# Replacements in a minibinder against leucine-rich repeat-containing protein 7

The binder covers a strand, a short helix and the adjoining loops near the C-terminal end of a segment of leucine-rich repeat-containing protein 7 (isoform X11, from Amniota). This 70-residue minibinder lays its second strand along the target's strand, with its second helix alongside. All structures and changes in binding described here are computed, not measured.

Target sequence: MQCLEMTTKRKIIGRLVPCRCFRGEEEIISVLDYSHCSLQQVPKEVFNFERTLEELYLDANQIEELPKQLFNCQALRKLSIPDNDLSNLPTTIASLVNLKELDISKNGVQEFPENIKCCKCLTIIEASVNPISKLPDGFTQLLNLTQLYLNDAFLEFLPANFGRLAKLRILELRENHLKTLPNI

Starting binder: MKKYEDMTIEERVKALEELAEKKGAELVADDPKGDKIDFFLSVSGGKPTAEDLEEIIDAMVALSNLKRSE

Backbone model:
């Protein structure tokens, strides 16, 4: 038997729930951090915490797709997957109805699904450095959005109803292809 | 009193930035290559109402979606 390979370290950041008081303490896992873990897929252990997981960090891995089981984690408030190899956001993202923060920066995502509109709690979207060429009309229904980062993408137009995002406090649209053509 | 349609793109950008500042938002609009525009919008404090922000963003959309006149 040869066990020369060290297991990849993972960070488990549990939030201690005030409900304690027992000799055998229970820890509720609400934050998982797998940043810089050379992952090619979301670890299956994540799905053992579907009821309690609120924040998931998968920063700087080589994940190509998000498995359907991830979207059973309906307590998620933050999903961070910057610097990976994603090519799409699956339509099942609509089930993350409590999601407040989404970071998909530095991926290969080409579009948001129309049903992103179901994630009505979204307040912060970091989507810079992706080949996103347009935003679906459903994007303008994210009425709680306060921060949108979409630098270094391929946007040529903004959706007609973009002004509905009247809670925006930060909007970054640098290094896109938004055309500015004087009519005079 | 110059009509908006008689403005150059630079004048329209300045008018947009002034509109945003008047409403309590910082907006930087820039055309680094002459064929596209960069936007940065930041709101300080709680000054712009939702209606003011909609006006600013509608003006951004109008500016960024203009057809080039050849």
């Amino acid at each position: 038997m040869q066990c020369l390979e060290m297991t990849t370290k993972r960070k488990i950041i549990g939030r201690l729930v005030p409900c304690r008081c027992f000799r055998g303490e229970e820890e509720i896992i609400s934050v998982l951090d797998y940043s810089h873990c050379s992952l090619q897929q979301v670890p299956k252990e994540v799905f053992n915490f579907e009821r309690t997981l609120e924040e998931l960090y998968l920063d700087a891995n080589q994940i190509e797709e998000l498995p359907k089981q991830l979207f059973n984690c309906q307590a998620l408030r933050k999903l961070s997957i910057p610097d990976n190899d994603l090519s799409n956001l699956p339509t099942t993202i609509a089930s993350l109805v409590n999601l407040k923060e989404l970071d998909i920066s530095k991926n290969g995502v080409q579009e948001f699904p129309e049903n992103i509109k179901c994630c009505k709690c979204l307040t912060i979207i970091e989507a810079s450095v992706n080949p996103i060429s347009k935003l679906p009309d459903g994007f303008t229904q994210l009425l709680n959005l306060t921060q949108l980062y979409l630098n270094d993408a391929f946007l040529e137009f903004l959706p007609a109803n973009f002004g509905r995002l009247a809670k925006l406090r930060i909007l970054e649209l640098r290094e896109n292809h938004l055309k500015t053509l004087p009519n005079i | 009193m110059k009509k908006y349609e008689d403005m150059t793109i630079e004048e329209r950008v300045k008018a947009l930035e002034e509109l945003a500042e008047k409403k309590g938002a910082e907006l930087v609009a820039d055309d680094p290559k002459g064929d596209k525009i960069d936007f940065f919008l930041s709101v300080s404090g709680g000054k712009p109402t939702a209606e003011d922000l909609e006006e600013i963003i509608d003006a951004m959309v109008a500016l960024s979606n203009l057809k080039r006149s050849e």

Each mutant is built on the best design so far, called the working design, and compared with it.

## L41R

Binder L41, in the second strand, pairs its backbone with target L171 and packs against that residue. Relative to the working design, L41R weakens the predicted association. The mutant has no reliable placement on the target, probably because a charged arginine suits this leucine contact poorly.

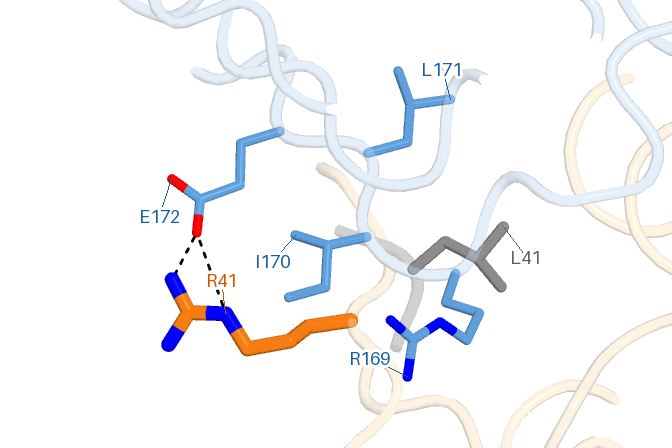
L41R near target R169 to E172, with the old side chain gray, the new one orange and target residues blue, as in all close-ups. The close-ups each come from a single predicted structure, whose polar contacts are dashed; the discussion ignores those that don't recur across predictions.

## L66G

Binder L66, in the loop after the second helix, only grazes target K179 and L181. Modeling suggests that with L66G the binder gains a great deal of affinity. Glycine still brushes L181, while binder I37 now packs against target L178 and binder M60 against target F162. A more flexible tail may let these neighbors settle. L66G joins the working design.

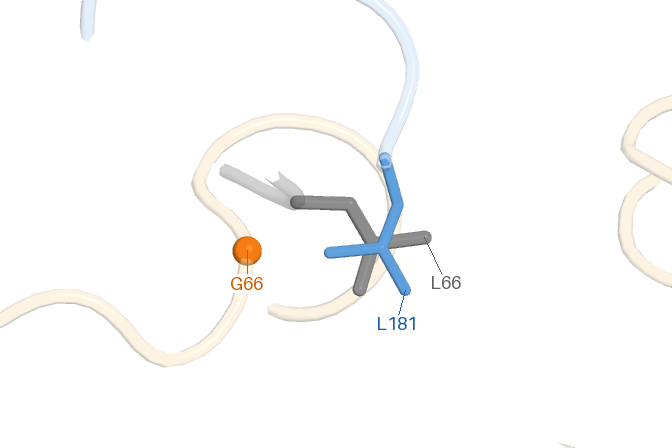
L66G beside target L181.

## D38F

Binder D38, in the second strand, rests against target R174 and hydrogen-bonds to the backbone of E175, close to that residue's own negative charge. Make the D38F replacement and predicted binding drops sharply. No dependable pose emerges. Phenylalanine removes the charge repulsion, but it is bulkier and its side chain cannot hydrogen-bond, which likely matters more.

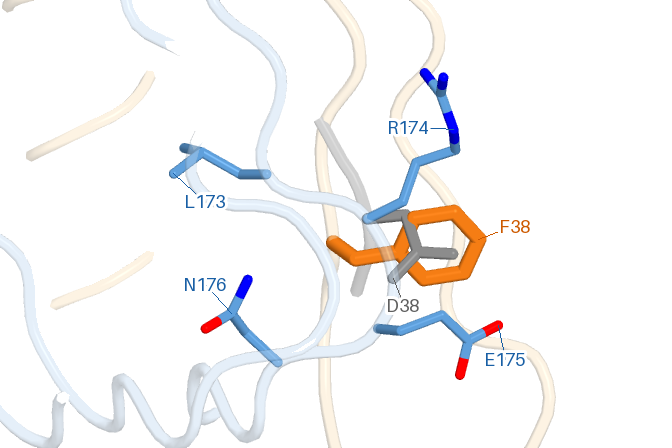
D38F with target L173 to N176.

## S64Y

Binder S64, in the second helix, lightly touches target L158, L178 and K179. S64Y is predicted to be highly detrimental to binding. Tyrosine packs against target F157, L158 and L178 and hydrogen-bonds to the L155 backbone. However, binder K36 loses its packing on target H177, I37 its backbone bond to L178, and F39 its packing on L173. The large ring seems to pry the neighboring strand away.

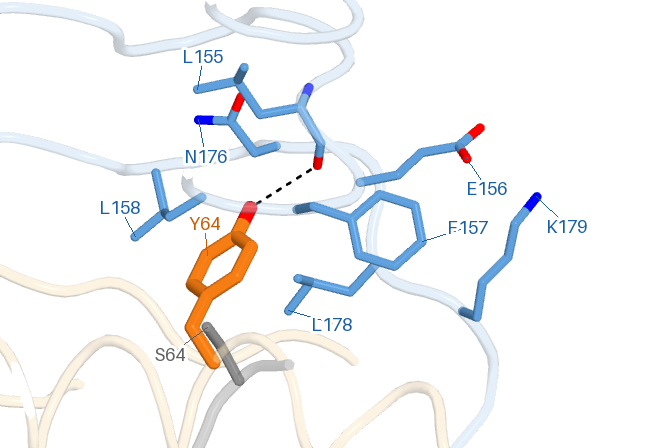
S64Y among target L155 to L158, N176, L178 and K179.

## V43Y

Binder V43, in the loop just past the second strand, packs against target R169 and shares a backbone hydrogen bond with it. The modeled interface with V43Y is likely far worse than the working design's. The binding mode becomes uncertain, suggesting that there is too little room for a ring.

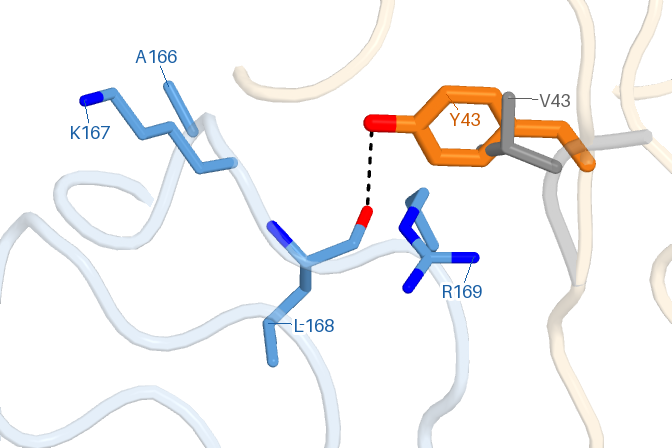
V43Y near target A166 to R169.

## D38E

Binder D38 lies against target R174 and bonds to the E175 backbone. The D38E mutant looks like a worse binder in the model. Glutamate keeps both contacts and the nearby like charge, while binder M60 loses its packing on target F162. These contacts do not clearly explain the decline, though both replacements here suggest a preference for a short side chain.

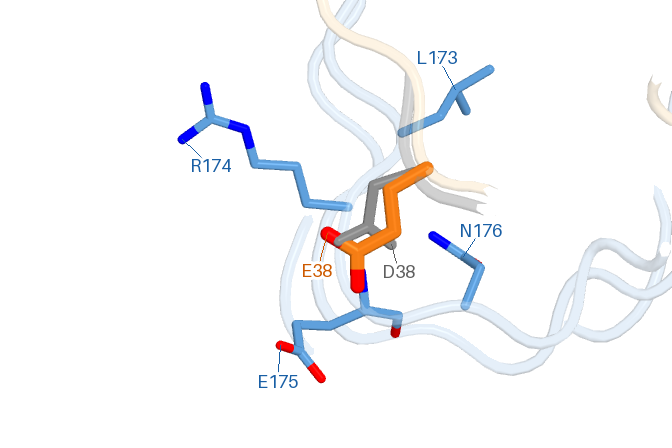
D38E with target L173 to N176.

## L53K

Binder L53, in the second helix, sits against target A166, K167 and L168. L53K greatly weakens the computed association. The mutant cannot be positioned with confidence. Lysine probably loses a nonpolar fit while bringing positive charge close to target K167.

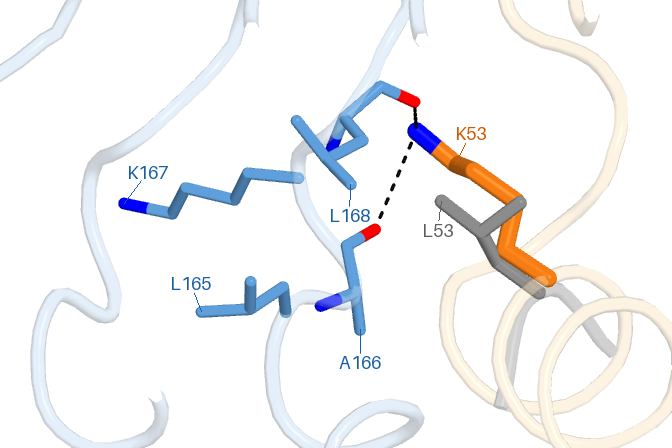
L53K beside target L165 to L168.

## F39E

Binder F39, in the second strand, pairs its backbone with target L173 and packs against L173 and L178. Modeling suggests that with F39E the binder loses much of its affinity. No trustworthy complex results, plausibly because a carboxylate is costly to bury between leucines.

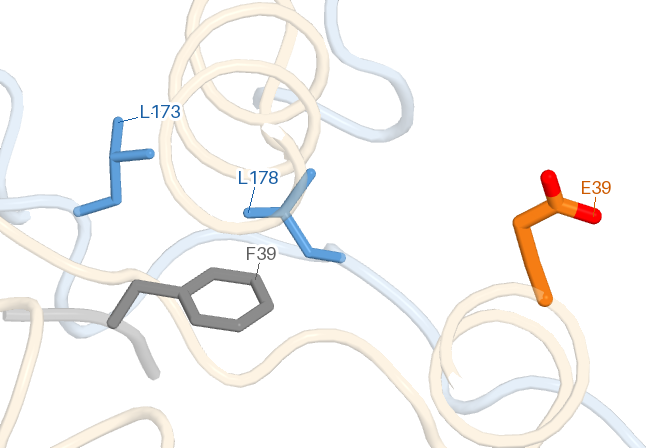
F39E, overlaid on the earlier design's pose, with target L173 and L178.

## F39H

The ring of binder F39 covers target L173 and L178. Put histidine there and predicted binding falls steeply. The pose is again unresolved. Histidine is aromatic but smaller and more polar, so the position appears to need a hydrophobic side chain, beyond simply a ring.

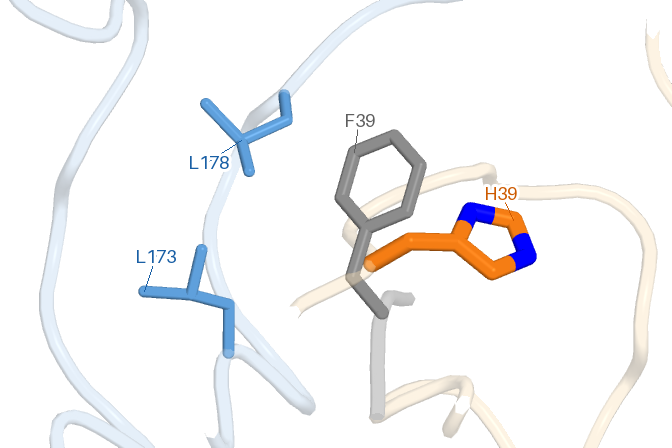
F39H, overlaid on the earlier design's pose, with target L173 and L178.

## V61E

Binder V61, in the second helix, nestles against target L158 and F162. V61E is predicted to be very harmful to binding. The model finds no convincing arrangement, probably because glutamate puts a charge on a hydrophobic patch.

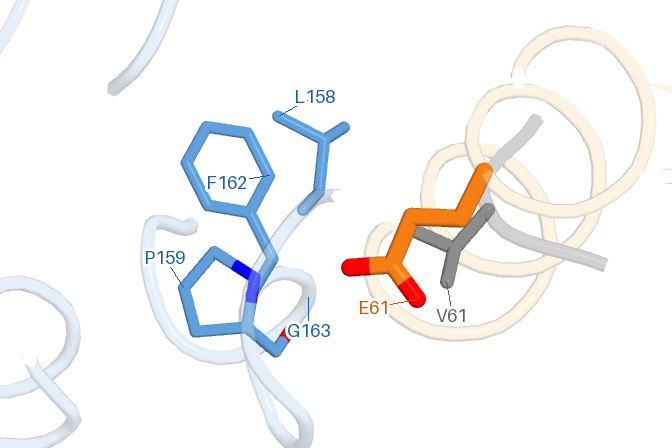
V61E near target L158, P159, F162 and G163.

## S42N

Binder S42, in the second strand, makes only glancing contact with target R169. With S42N, the modeled interface is likely about as good as the working design's. Asparagine skims R169 and I170, and binder M60 loses its packing on target F162. The position seems peripheral, and the M60 contact dispensable here. Serine stays.

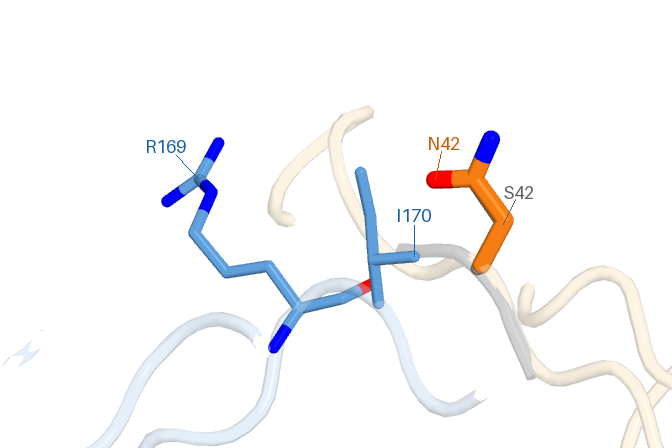
S42N beside target R169 and I170.

## A50E

Binder A50, in the second helix, just reaches target A166. The A50E mutant looks like a better binder in the prediction. Glutamate packs against both A166 and K167. Its length probably helps, and its charge may complement the lysine, although no salt bridge is seen. A50E is carried forward with L66G.

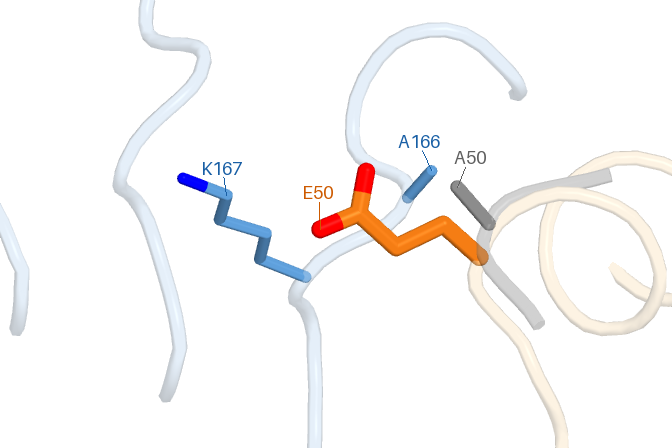
A50E with target A166 and K167.

## V43F

Binder V43 meets target R169 through both backbone and side chain. Relative to the working design, V43F severely weakens the predicted association. As with tyrosine, no credible pose is found, which points to the ring's bulk more than to tyrosine's hydroxyl.

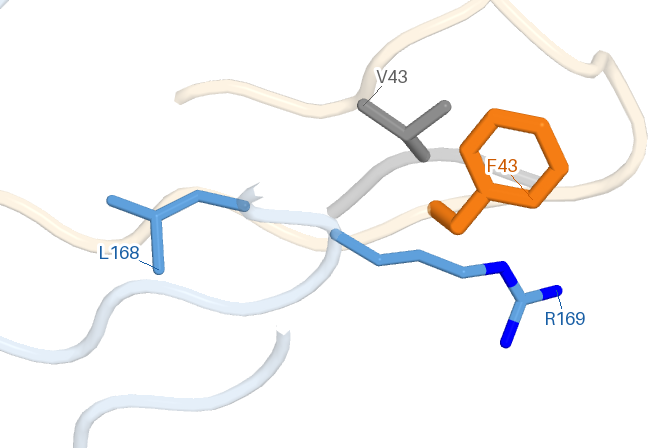
V43F near target L168 and R169.

## V43I

Binder V43 presents a small, branched side chain to target R169. Modeling suggests that with V43I the binder loses considerable affinity. Isoleucine retains both the backbone bond and the packing, so the contacts leave the loss unexplained. All three replacements are larger than valine, hinting at a strict size limit.

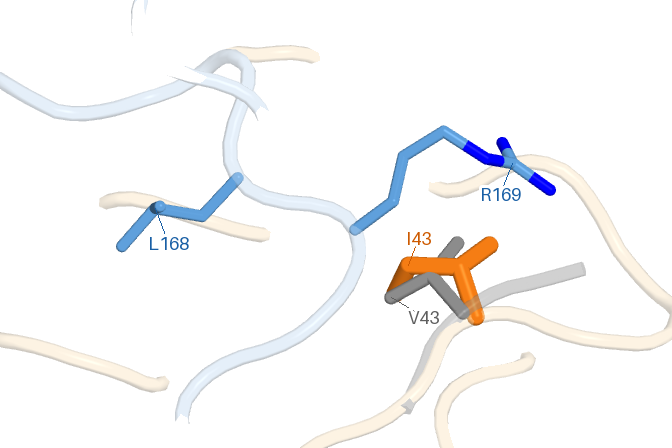
V43I near target L168 and R169.

## S64A

Binder S64 now sits loosely against target L158, L178, K179 and T180. Swap it for alanine and predicted binding goes up. Alanine packs against both leucines, even as binder R68 moves near the like-charged target K179. A small, nonpolar, helix-favoring residue apparently fits where tyrosine crowds the interface. S64A joins the working design.

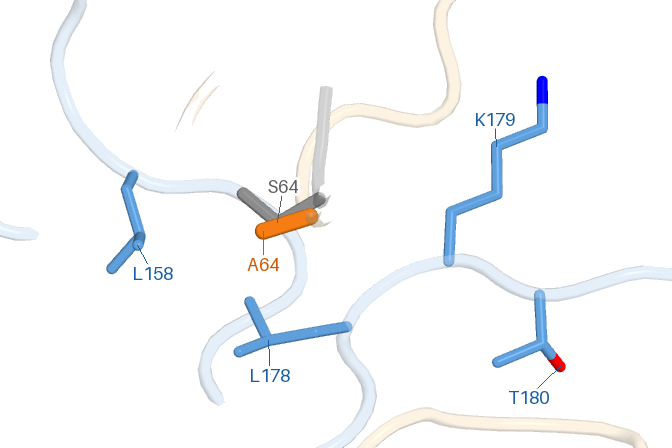
S64A with target L158, L178, K179 and T180.

## S69L

Binder S69, in the tail, has no lasting contact with the target. S69L is predicted to be neutral for binding. Leucine merely brushes target A160, and binder R68 is no longer close to target K179. The tail probably offers too little contact to reward a hydrophobic residue. Serine is retained.

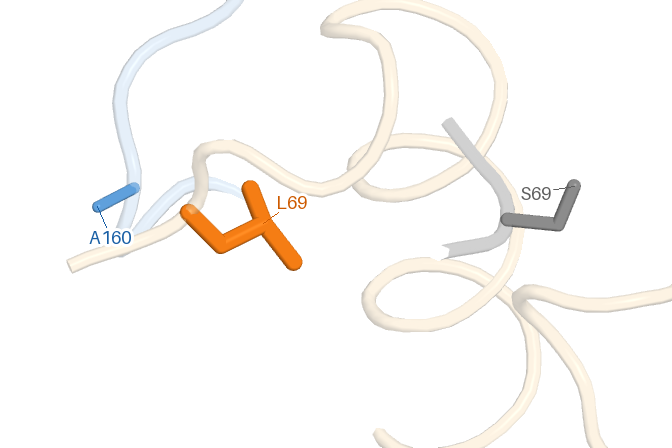
S69L near target A160, with the old binder overlaid on the new pose.

## I9K

Binder I9, in the first helix, leans on target L181. The computed interface with I9K is likely on a par with the working design's. Lysine packs against target T180 instead, and the like-charge approach of binder R68 to target K179 disappears. This edge may be exposed enough to accept a charge. I9K is not adopted.

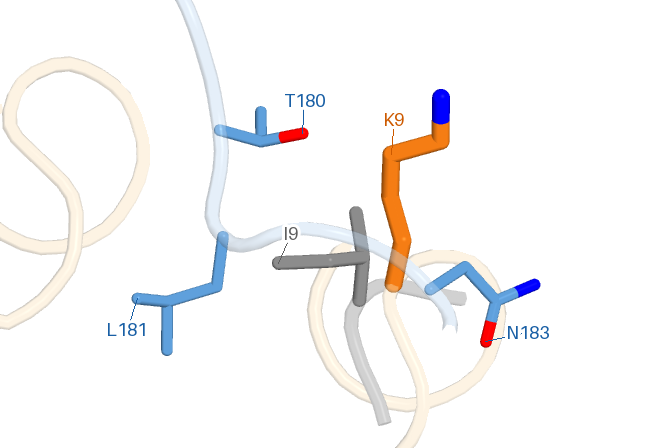
I9K near target T180, L181 and N183.

## F40H

Binder F40, in the second strand, lies across target E172 and R174. In the model, the F40H mutant looks neither better nor worse. Histidine keeps both contacts and adds a hydrogen bond to R174. Binder K36 gains one to target H177, and binder R68 leaves target K179. Unlike F39, this position faces charged residues, which may explain why it tolerates histidine. Phenylalanine stays.

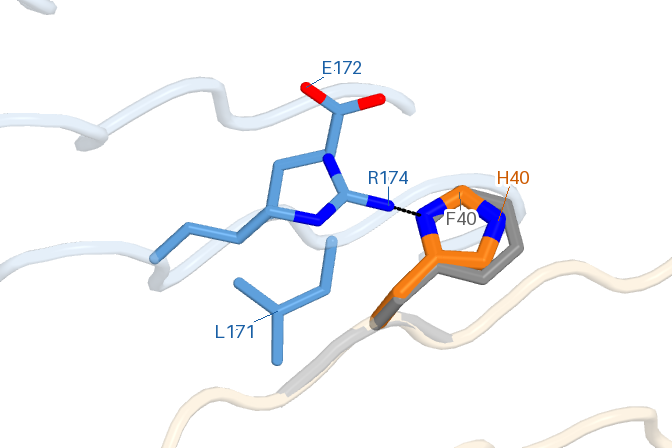
F40H with target L171, E172 and R174.

## The resulting design

The best design combines A50E+S64A+L66G. It is predicted to bind far better than the starting binder, with a confidently modeled interface.

Final binder: MKKYEDMTIEERVKALEELAEKKGAELVADDPKGDKIDFFLSVSGGKPTEEDLEEIIDAMVALANGKRSE

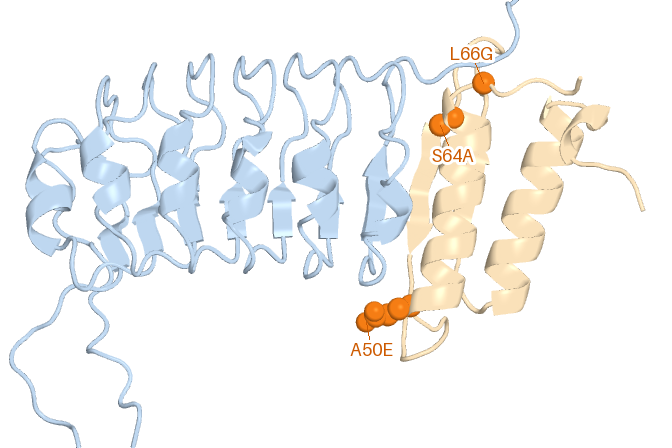
The whole final complex, with the target pale blue, the binder pale orange and the changed side chains as orange spheres.

## What this target wants

The predictions favor a strand pairing supported by hydrophobic packing. Binder I37, F39, L41 and V43 make backbone bonds to target L178, L173, L171 and R169, respectively, and binder K36 adds a salt bridge to target E175. Binder F39, L41, L53 and V61 do best as nonpolar residues, facing target L173 and L178, L171, A166 to L168, and L158 and F162, respectively.

Elsewhere on the binder, the models prefer short aspartate at 38, valine at 43 and alanine at 64. Glutamate at 50, beside target K167, and glycine at 66 both improve predicted binding. Binder positions 9, 40, 42 and 69 each accept the one replacement tried, without gain.

The predictions argue against charges at binder 39, 41, 53 and 61, histidine at 39, larger residues at 38 or 43, and a bulky ring at 64, where extra contacts come at the expense of the strand pairing.